Student: The target is a DUF4123 domain-containing protein from Acinetobacter: MINTDHPYFFINSLLDSESAYSLSKYTYLPDSLSDDRIINTISGEDFSIDYVNSILKSLKEDQELAFHSLVKTKSRKIYHIPMIDFSTSRLDREVYYRLKNFIDYKILSDMTFYSTGNSFHAYSSKLLTHKEWLKFMGSLLLVNPSNSSLKIIDNRWIGHRIMSGFSSLRWSNNSGIYKTLPKKTTFNLL

The starting nanobody, numbered sequentially, is: EVQLVESGGGLVQAGGSLRLSCAASGRTLSKYNMGWFRQAPGKERTFVARILKYAGYTYYADSVKGRFTISRDNAKNTVYLQMNSLKPEDTAIYYCAAFKLLIPDDRYDYWGQGTQVTVSS

The two are predicted to dock like this:
């Protein structure tokens, strides 16, 4: 049972009825390249809150649900919803200015942030072509300071997502690994 | 197919407040994501604020964050921009806009005629 602070409601405001969207059920395997995801594709017309609640209820004890960046239009064009998986424990002024320095303002200005307990997720409403998505994923690496152990963005997530050809972010809290569902939040600029 | 009419502009002293309204005609506003933009004399039109179909999703330009609030009343088919702590640099024509999708190939944009806001020092 998801409420209005879940990322589904951001995505729902952007759905095109004839486009295809993807979710997956997966088991989190630390430090493994093995990934036996079960991918579900759904049209924007059918992508209801009841569908999301139904798929959440179908998760096995060790599974989580992820939402994918891929959007396939009726004309078979492929776009990506920009996504960020953070590794920082705070969304403060310093993090904001690093994002601003390296991320296209049109992407950043439409970005919504979610707390995951220990860190954060983000989504933007500015759809990217595959080429633009690769450039965006590359720009996220630059958000991390070049000369510091401080990591703002999760580099391992970027690596896995580029290798797989899509971004994905967790939408569930089922397996006991995580503290909370993603919950809408804002920057603490003091 | 959606007609947008802005109102509530005018002359105001620095530090003052104004509330802009954007009334939609034709189709139900609840089906659209909405935004406010502004254009100062001799400048390009710039983003001010955006509100998605769900009212909890609002976005602001850095220059107005904390001072301006976008809201919508779907029953009145109207979007508002509450502007507080106004500065002379906020002087511009303010435009309301509606869009349904952010997919480049199928996107529609509708624009109002604009309302003048002048902030004197």
């Amino acid at each position: 049972m998801i409420n209005t602070d879940h990322p589904y409601f951001f995505i729902n405001s952007l759905l095109d009825s004839e486009s295809a969207y993807s979710l997956s059920k997966y088991t989190y395997l630390p430090d493994s390249l093995s990934d036996d995801r079960i991918i579900n594709t759904i049209s924007g017309e059918d992508f209801s809150i009841d569908y999301v609640n139904s798929i959440l209820k179908s998760l096995k004890e060790d599974q989580e649900l992820a939402f994918h960046s891929l959007v396939k239009t009726k004309s078979r064009k492929i776009y990506h919803i920009p996504m960020i998986d953070f590794s920082t424990s705070r969304l403060d002024r310093e993090v904001y200015y690093r994002l601003k320095n390296f991320i296209d303002y049109k992407i950043l200005s439409d970005m919504t942030f979610y707390s995951t307990g220990n860190s954060f997720h983000a989504y933007s409403s500015k759809l990217l072509t595959h080429k633009e998505w690769l450039k965006f994923m590359g720009s996220l690496l630059l958000v991390n300071p070049s000369n510091s152990s401080l990591k703002i963005i999760d580099n391992r997530w970027i690596g896995h997502r580029i290798m797989s050809g899509f971004s994905s972010l967790r939408w569930s809290n089922n397996s006991g690994i995580y503290k909370t569902l993603p919950k809408k939040t804002t920057f603490n600029l003091l | 197919e959606v007609q947008l009419v802005e109102s509530g502009g005018g002359l105001v002293q620095a530090g003052g407040s104004l509330r802009l309204s954007c009334a939609a005609s034709g189709r139900t506003l609840s089906k659209y994501n909405m935004g406010w933009f502004r254009q100062a004399p001799g400048k390009e039109r710039t983003f001010v604020a955006r509100i998605l179909k769900y009212a909890g999703y609002t976005y602001y330009a850095d220059s107005v964050k904390g001072r301006f609030t976008i809201s919508r009343d779907n029953a009145k088919n109207t979007v508002y921009l509450q502007m507080n702590s106004l500065k002379p640099e906020d002087t511009a024509i303010y435009y309301c806009a509606a869009f349904k999708l952010l997919i480049p190939d199928d996107r529609y944009d509708y624009w109002g005629q604009g309302t003048q806001v002048t902030v004197s020092s």

Tutor: Every structure and effect on binding described here comes from computation rather than measurement.

Student: The first round changes binder Leu52 to Val in CDR2. The leucine rests against target Phe10 and Ser13. What happens?

Tutor: Predicted affinity decreases sharply, and no reliable binding pose emerges. Valine may be too short to reach that target helix.

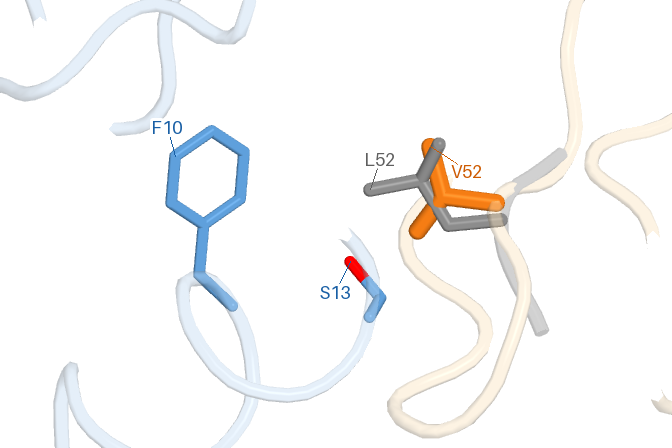
Leu52 to Val is overlaid on the starting pose near target Phe10 and Ser13, with the old side chain gray, the new one orange and target residues blue. Throughout, dashed lines are the polar contacts of just the one model drawn; the description keeps to bonds found in a majority of the models.

Student: Next come Leu52 to Phe, Tyr54 to Trp and, in CDR3, Pro104 to Arg. Leu52 meets that helix, Tyr54 touches its Phe9, Asn12 and Ser13 and hydrogen-bonds to Asn12, and Pro104 touches target Tyr79.

Tutor: Together they are expected to hurt. The nanobody's placement is uncertain, and no single change can be blamed.

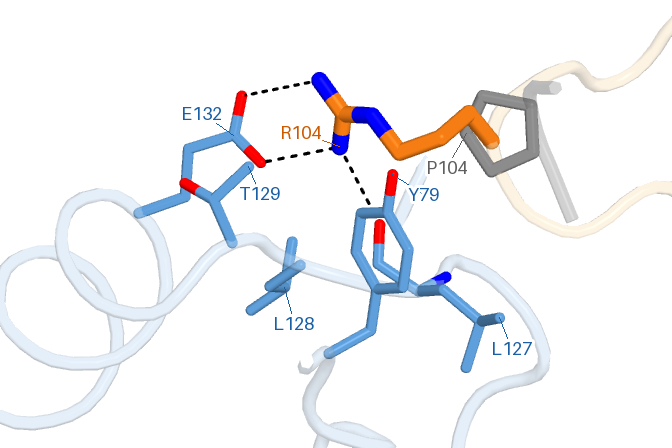
Pro104 to Arg is shown with target Tyr79, Leu128 and Glu132.

Student: What about Tyr57 to Leu in CDR2? The tyrosine contacts target Phe9, Phe10, Thr112 and Lys184, and hydrogen-bonds to Tyr114 and the Phe10 backbone.

Tutor: That is predicted to be very damaging, so the starting design remains the current lead. No convincing pose appears, perhaps because leucine cannot replace the ring's broad face.

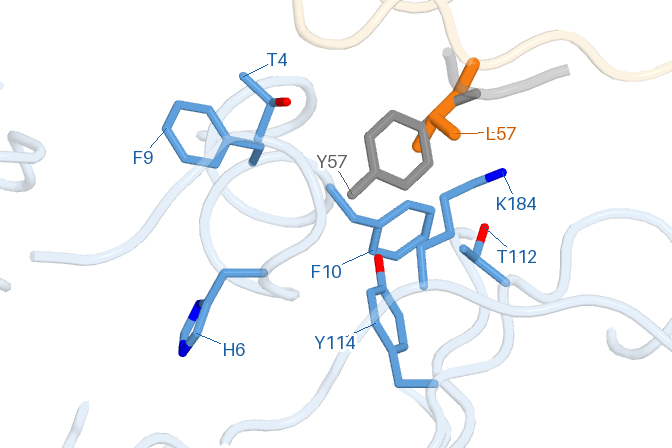
Tyr57 to Leu is shown with target Phe9, Phe10 and Tyr114.

Student: And Tyr57 to Phe, removing only the hydroxyl from that site?

Tutor: Predicted affinity increases, and this becomes the current lead. The ring keeps its packing without the hydrogen bonds, suggesting they are dispensable. Elsewhere, hydrogen bonds involving backbone atoms now join binder Tyr54, Asp62 and Leu102 to target Ser13, Tyr105 and Leu127, respectively.

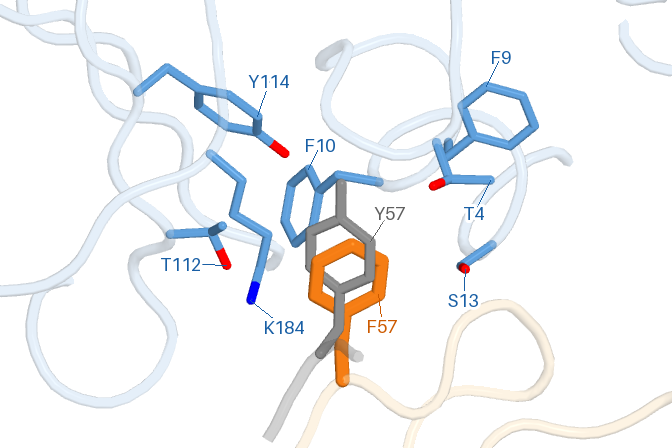
Tyr57 to Phe is shown with target Phe9, Phe10, Thr112 and Lys184.

Student: Binder Tyr59, also in CDR2, lies against target Asp110 and hydrogen-bonds to Thr112. How does Tyr59 to Met fare?

Tutor: Predicted affinity is much lower, with no dependable pose. A flexible chain probably fills this space less well than a rigid ring.

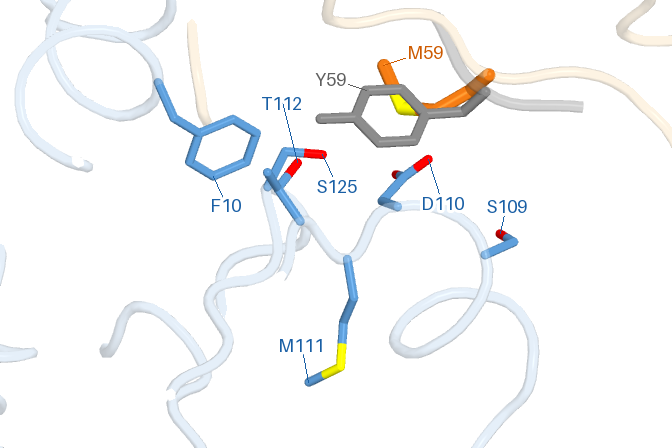
Tyr59 to Met is shown with target Asp110 and Thr112.

Student: What about Tyr59 to Glu, beside the same residues?

Tutor: It is expected to hurt badly. The model cannot place the binder with confidence, but losing the ring and putting negative charge near target Asp110 could both contribute.

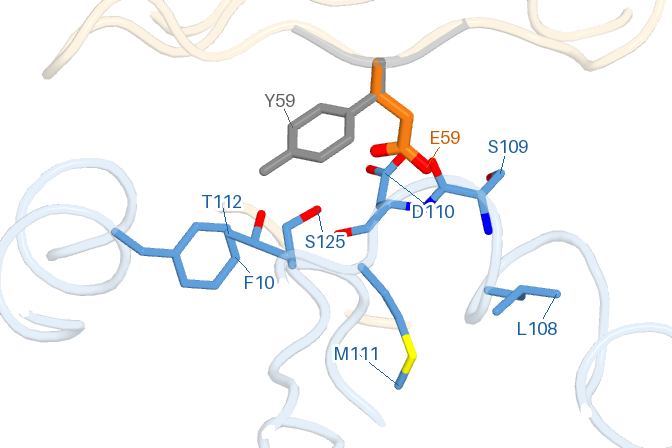
Tyr59 to Glu is overlaid on the earlier pose near target Asp110 and Thr112.

Student: And the opposite charge there, Tyr59 to Lys?

Tutor: Predicted affinity decreases, though less severely, so Tyr59 stays. The pose is again unresolved. Attraction to target Asp110 might partly offset the missing ring.

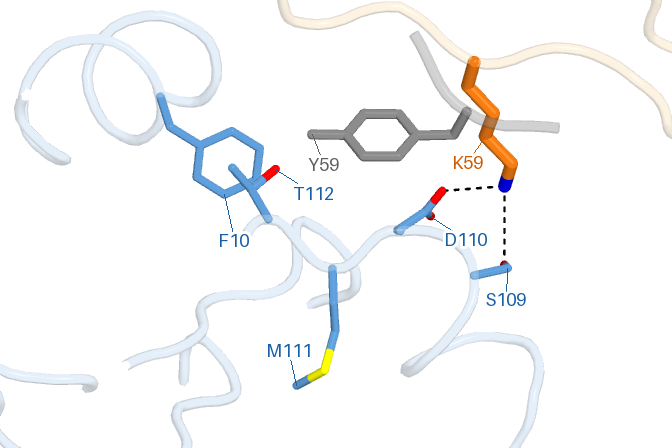
Tyr59 to Lys is shown with target Phe10, Asp110 and Thr112.

Student: The next round changes Tyr54 to Val. In the current lead, this tyrosine touches target Asn12 and Ser13, with a backbone hydrogen bond to Ser13.

Tutor: The change is predicted to be advantageous and is kept. Valine preserves those contacts and adds target Phe9, while target Leu14 trades contact with binder Leu52 for Leu101. A compact side chain may sit more easily against the helix.

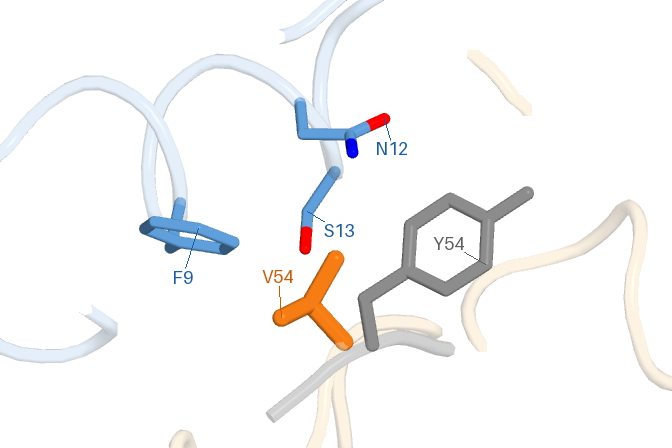
Tyr54 to Val is shown with target Phe9, Asn12 and Ser13.

Student: In CDR3, Leu102 leans on target Lys126 and shares a backbone-to-backbone hydrogen bond with Leu127. What does Leu102 to Ile do?

Tutor: Predicted affinity is lower. Isoleucine keeps both interactions, so its own contacts don't explain this. Branching nearer the backbone may shift the binder, since Val54 loses its bond to target Ser13 and Pro104 loses contact with target Leu128.

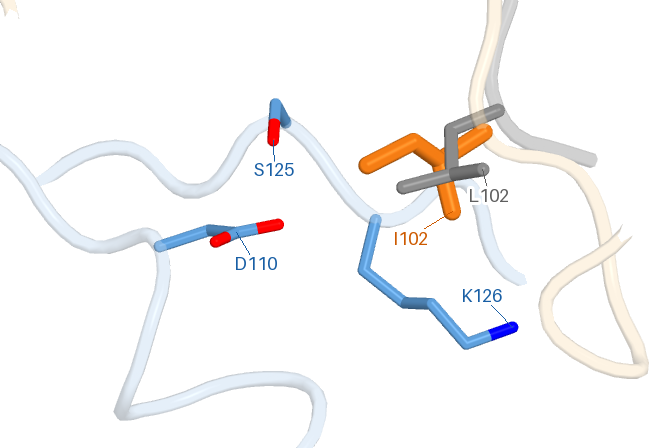
Leu102 to Ile is shown with target Ser125 and Lys126.

Student: And Leu102 to Pro, against that same target loop?

Tutor: This is predicted to be damaging, so Leu102 stays. Proline only grazes target Ser125 and Leu127, and the backbone bond disappears. Its constrained ring and missing amide hydrogen probably suit this pairing poorly.

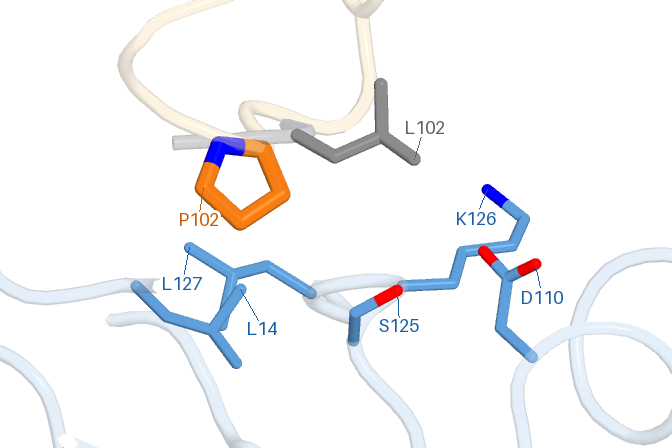
Leu102 to Pro is shown with target Ser125, Lys126 and Leu127.

Student: Binder Phe57 sits among target Phe9, Phe10, Thr112 and Lys184. What follows from Phe57 to Arg?

Tutor: Predicted affinity decreases steeply, and no trustworthy pose remains. A positive charge is plausibly unwelcome beside nonpolar rings and a lysine.

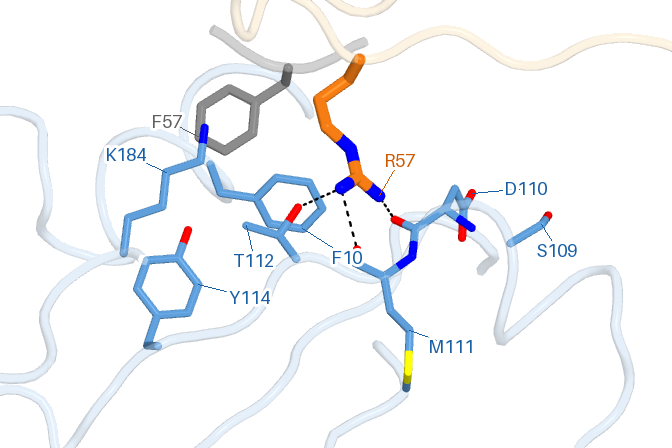
Phe57 to Arg is shown with target Phe10, Thr112 and Lys184.

Student: Asp106 in CDR3 forms a salt bridge with target Lys126. What about Asp106 to His?

Tutor: It is predicted to be tolerated, with essentially no difference, and the current lead keeps aspartate. Histidine makes no lasting target contact, suggesting that the salt bridge contributes little.

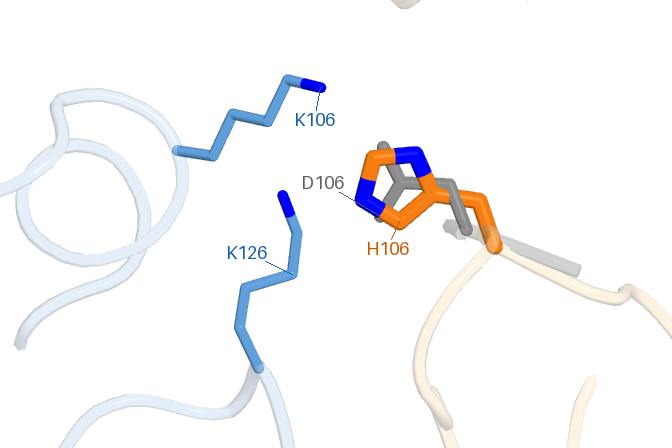
Asp106 to His is shown with target Lys106 and Lys126.

Student: How about Phe57 to Trp, changing the ring beside target Phe9 and Phe10?

Tutor: Predicted affinity is far lower, so Phe57 stays. No clear pose emerges. The larger double ring may not fit a site that accepts phenylalanine and tyrosine.

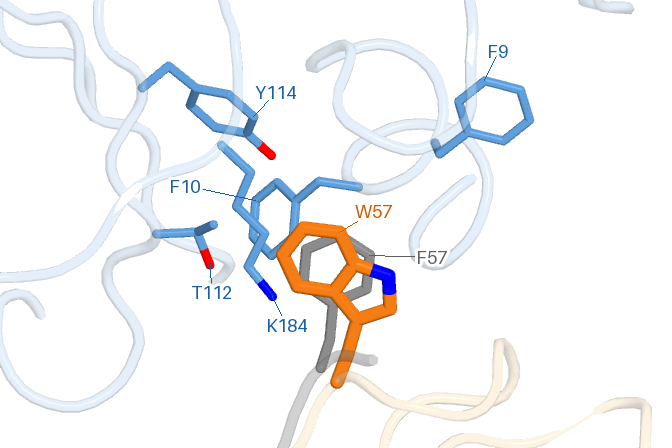
Phe57 to Trp is shown with target Phe9, Phe10 and Tyr114.

Student: This round combines Leu52 to Tyr, Ile103 to Leu and Pro104 to Met. Leu52 touches target Phe10 and Ser13, Ile103 touches target Tyr79, and Pro104 now meets target Tyr79, Leu127, Leu128 and Glu132.

Tutor: The combination is expected to help, and all three enter the current lead. Tyr52 contacts target Ser13, Leu14, Asp110 and Ser125, hydrogen-bonding to Asp110 and Ser125. Leu103 touches target Tyr79 and Leu127. Met104 reaches target Asp104, Lys106, Ile107, Lys126, Leu128 and Glu132, with a backbone hydrogen bond to Lys106. Binder Arg50 also gains a hydrogen bond to target Ser109, while Val54 loses its bond to Ser13. Broader packing and new polar links may explain the gain, but this round cannot divide the credit.

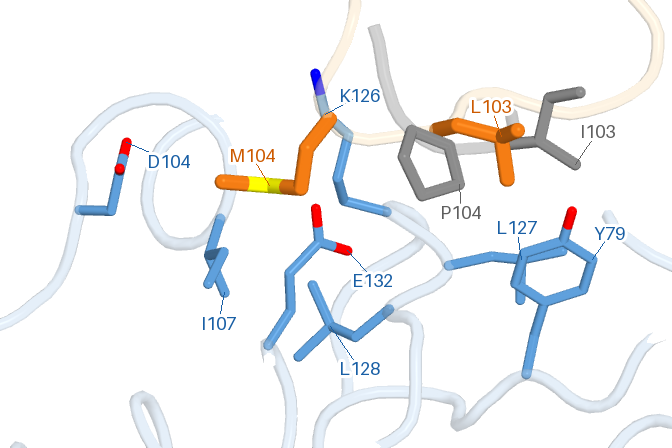
Pro104 to Met and Ile103 to Leu are shown with target Tyr79, Ile107, Leu127 and Leu128.

Student: What about Tyr59 to Phe? The tyrosine still touches target Asp110 and hydrogen-bonds to Thr112.

Tutor: Predicted affinity is higher, and the change is carried forward. Phenylalanine gives up that bond but nestles against target Phe10, Asp110, Met111 and Thr112, and binder Val54 regains its bond to Ser13. Without the hydroxyl, the ring may settle more closely.

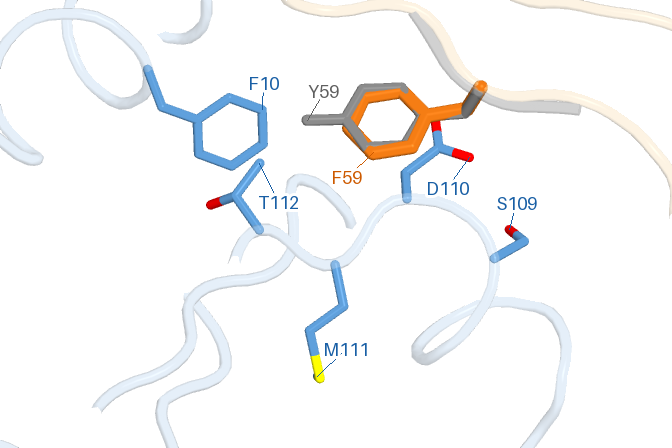
Tyr59 to Phe is shown with target Phe10, Asp110, Met111 and Thr112.

Student: And Tyr52 to Leu? That restores the original residue where tyrosine spans target Ser13, Leu14, Asp110 and Ser125.

Tutor: It is expected to hurt, so Tyr52 stays. Leucine returns to target Phe10 and Ser13 without the hydrogen bonds, and binder Phe59 loses contact with target Thr112. This isolates a benefit from Tyr52, probably its reach and its hydroxyl.

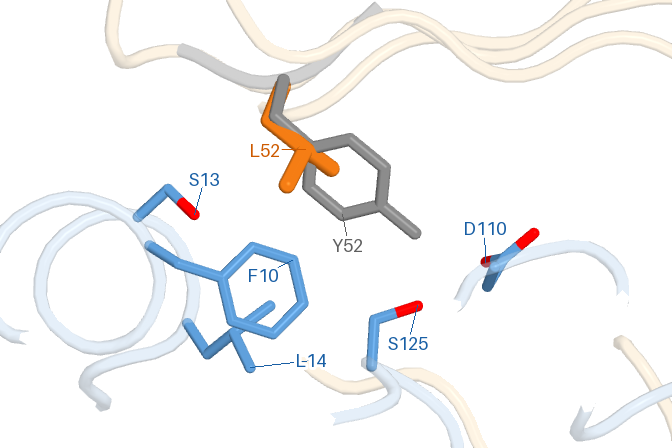
Tyr52 to Leu is shown with target Phe10, Ser13, Asp110 and Ser125.

Student: Which design comes out best overall?

Tutor: It carries Leu52 to Tyr, Tyr54 to Val, Tyr57 to Phe, Tyr59 to Phe, Ile103 to Leu and Pro104 to Met. Its predicted affinity is far higher than the starting design's, and its interface is modelled with confidence.

Its sequence is: EVQLVESGGGLVQAGGSLRLSCAASGRTLSKYNMGWFRQAPGKERTFVARIYKVAGFTFYADSVKGRFTISRDNAKNTVYLQMNSLKPEDTAIYYCAAFKLLLMDDRYDYWGQGTQVTVSS

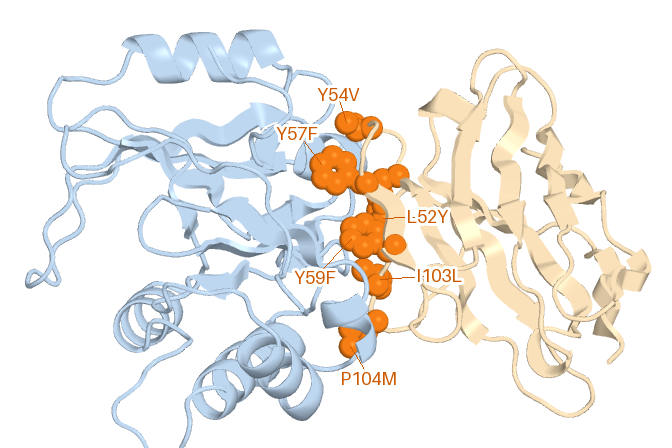
The whole complex shows the target in pale blue and the binder in pale orange, with side chains that differ from the start as orange spheres.

Student: So what does this target want from a binder?

Tutor: In CDR2, the predictions favor phenylalanine at 57 and 59, around target Phe10 and Thr112, and a compact valine at 54. They favor tyrosine at 52, bonding to target Asp110 and Ser125, in an interface where binder Arg50 also forms a salt bridge with Asp110.

In CDR3, they favor leucine at 102, pairing its backbone with target Leu127. Leu103 and Met104 provide nonpolar packing, though neither is assessed alone, and the charge at binder position 106 appears optional.

They argue against valine at 52, isoleucine or proline at 102, leucine, arginine or tryptophan at 57, and flexible or charged chains at 59. At 57 and 59, a well-fitting ring appears to matter more than a hydroxyl's hydrogen bonds.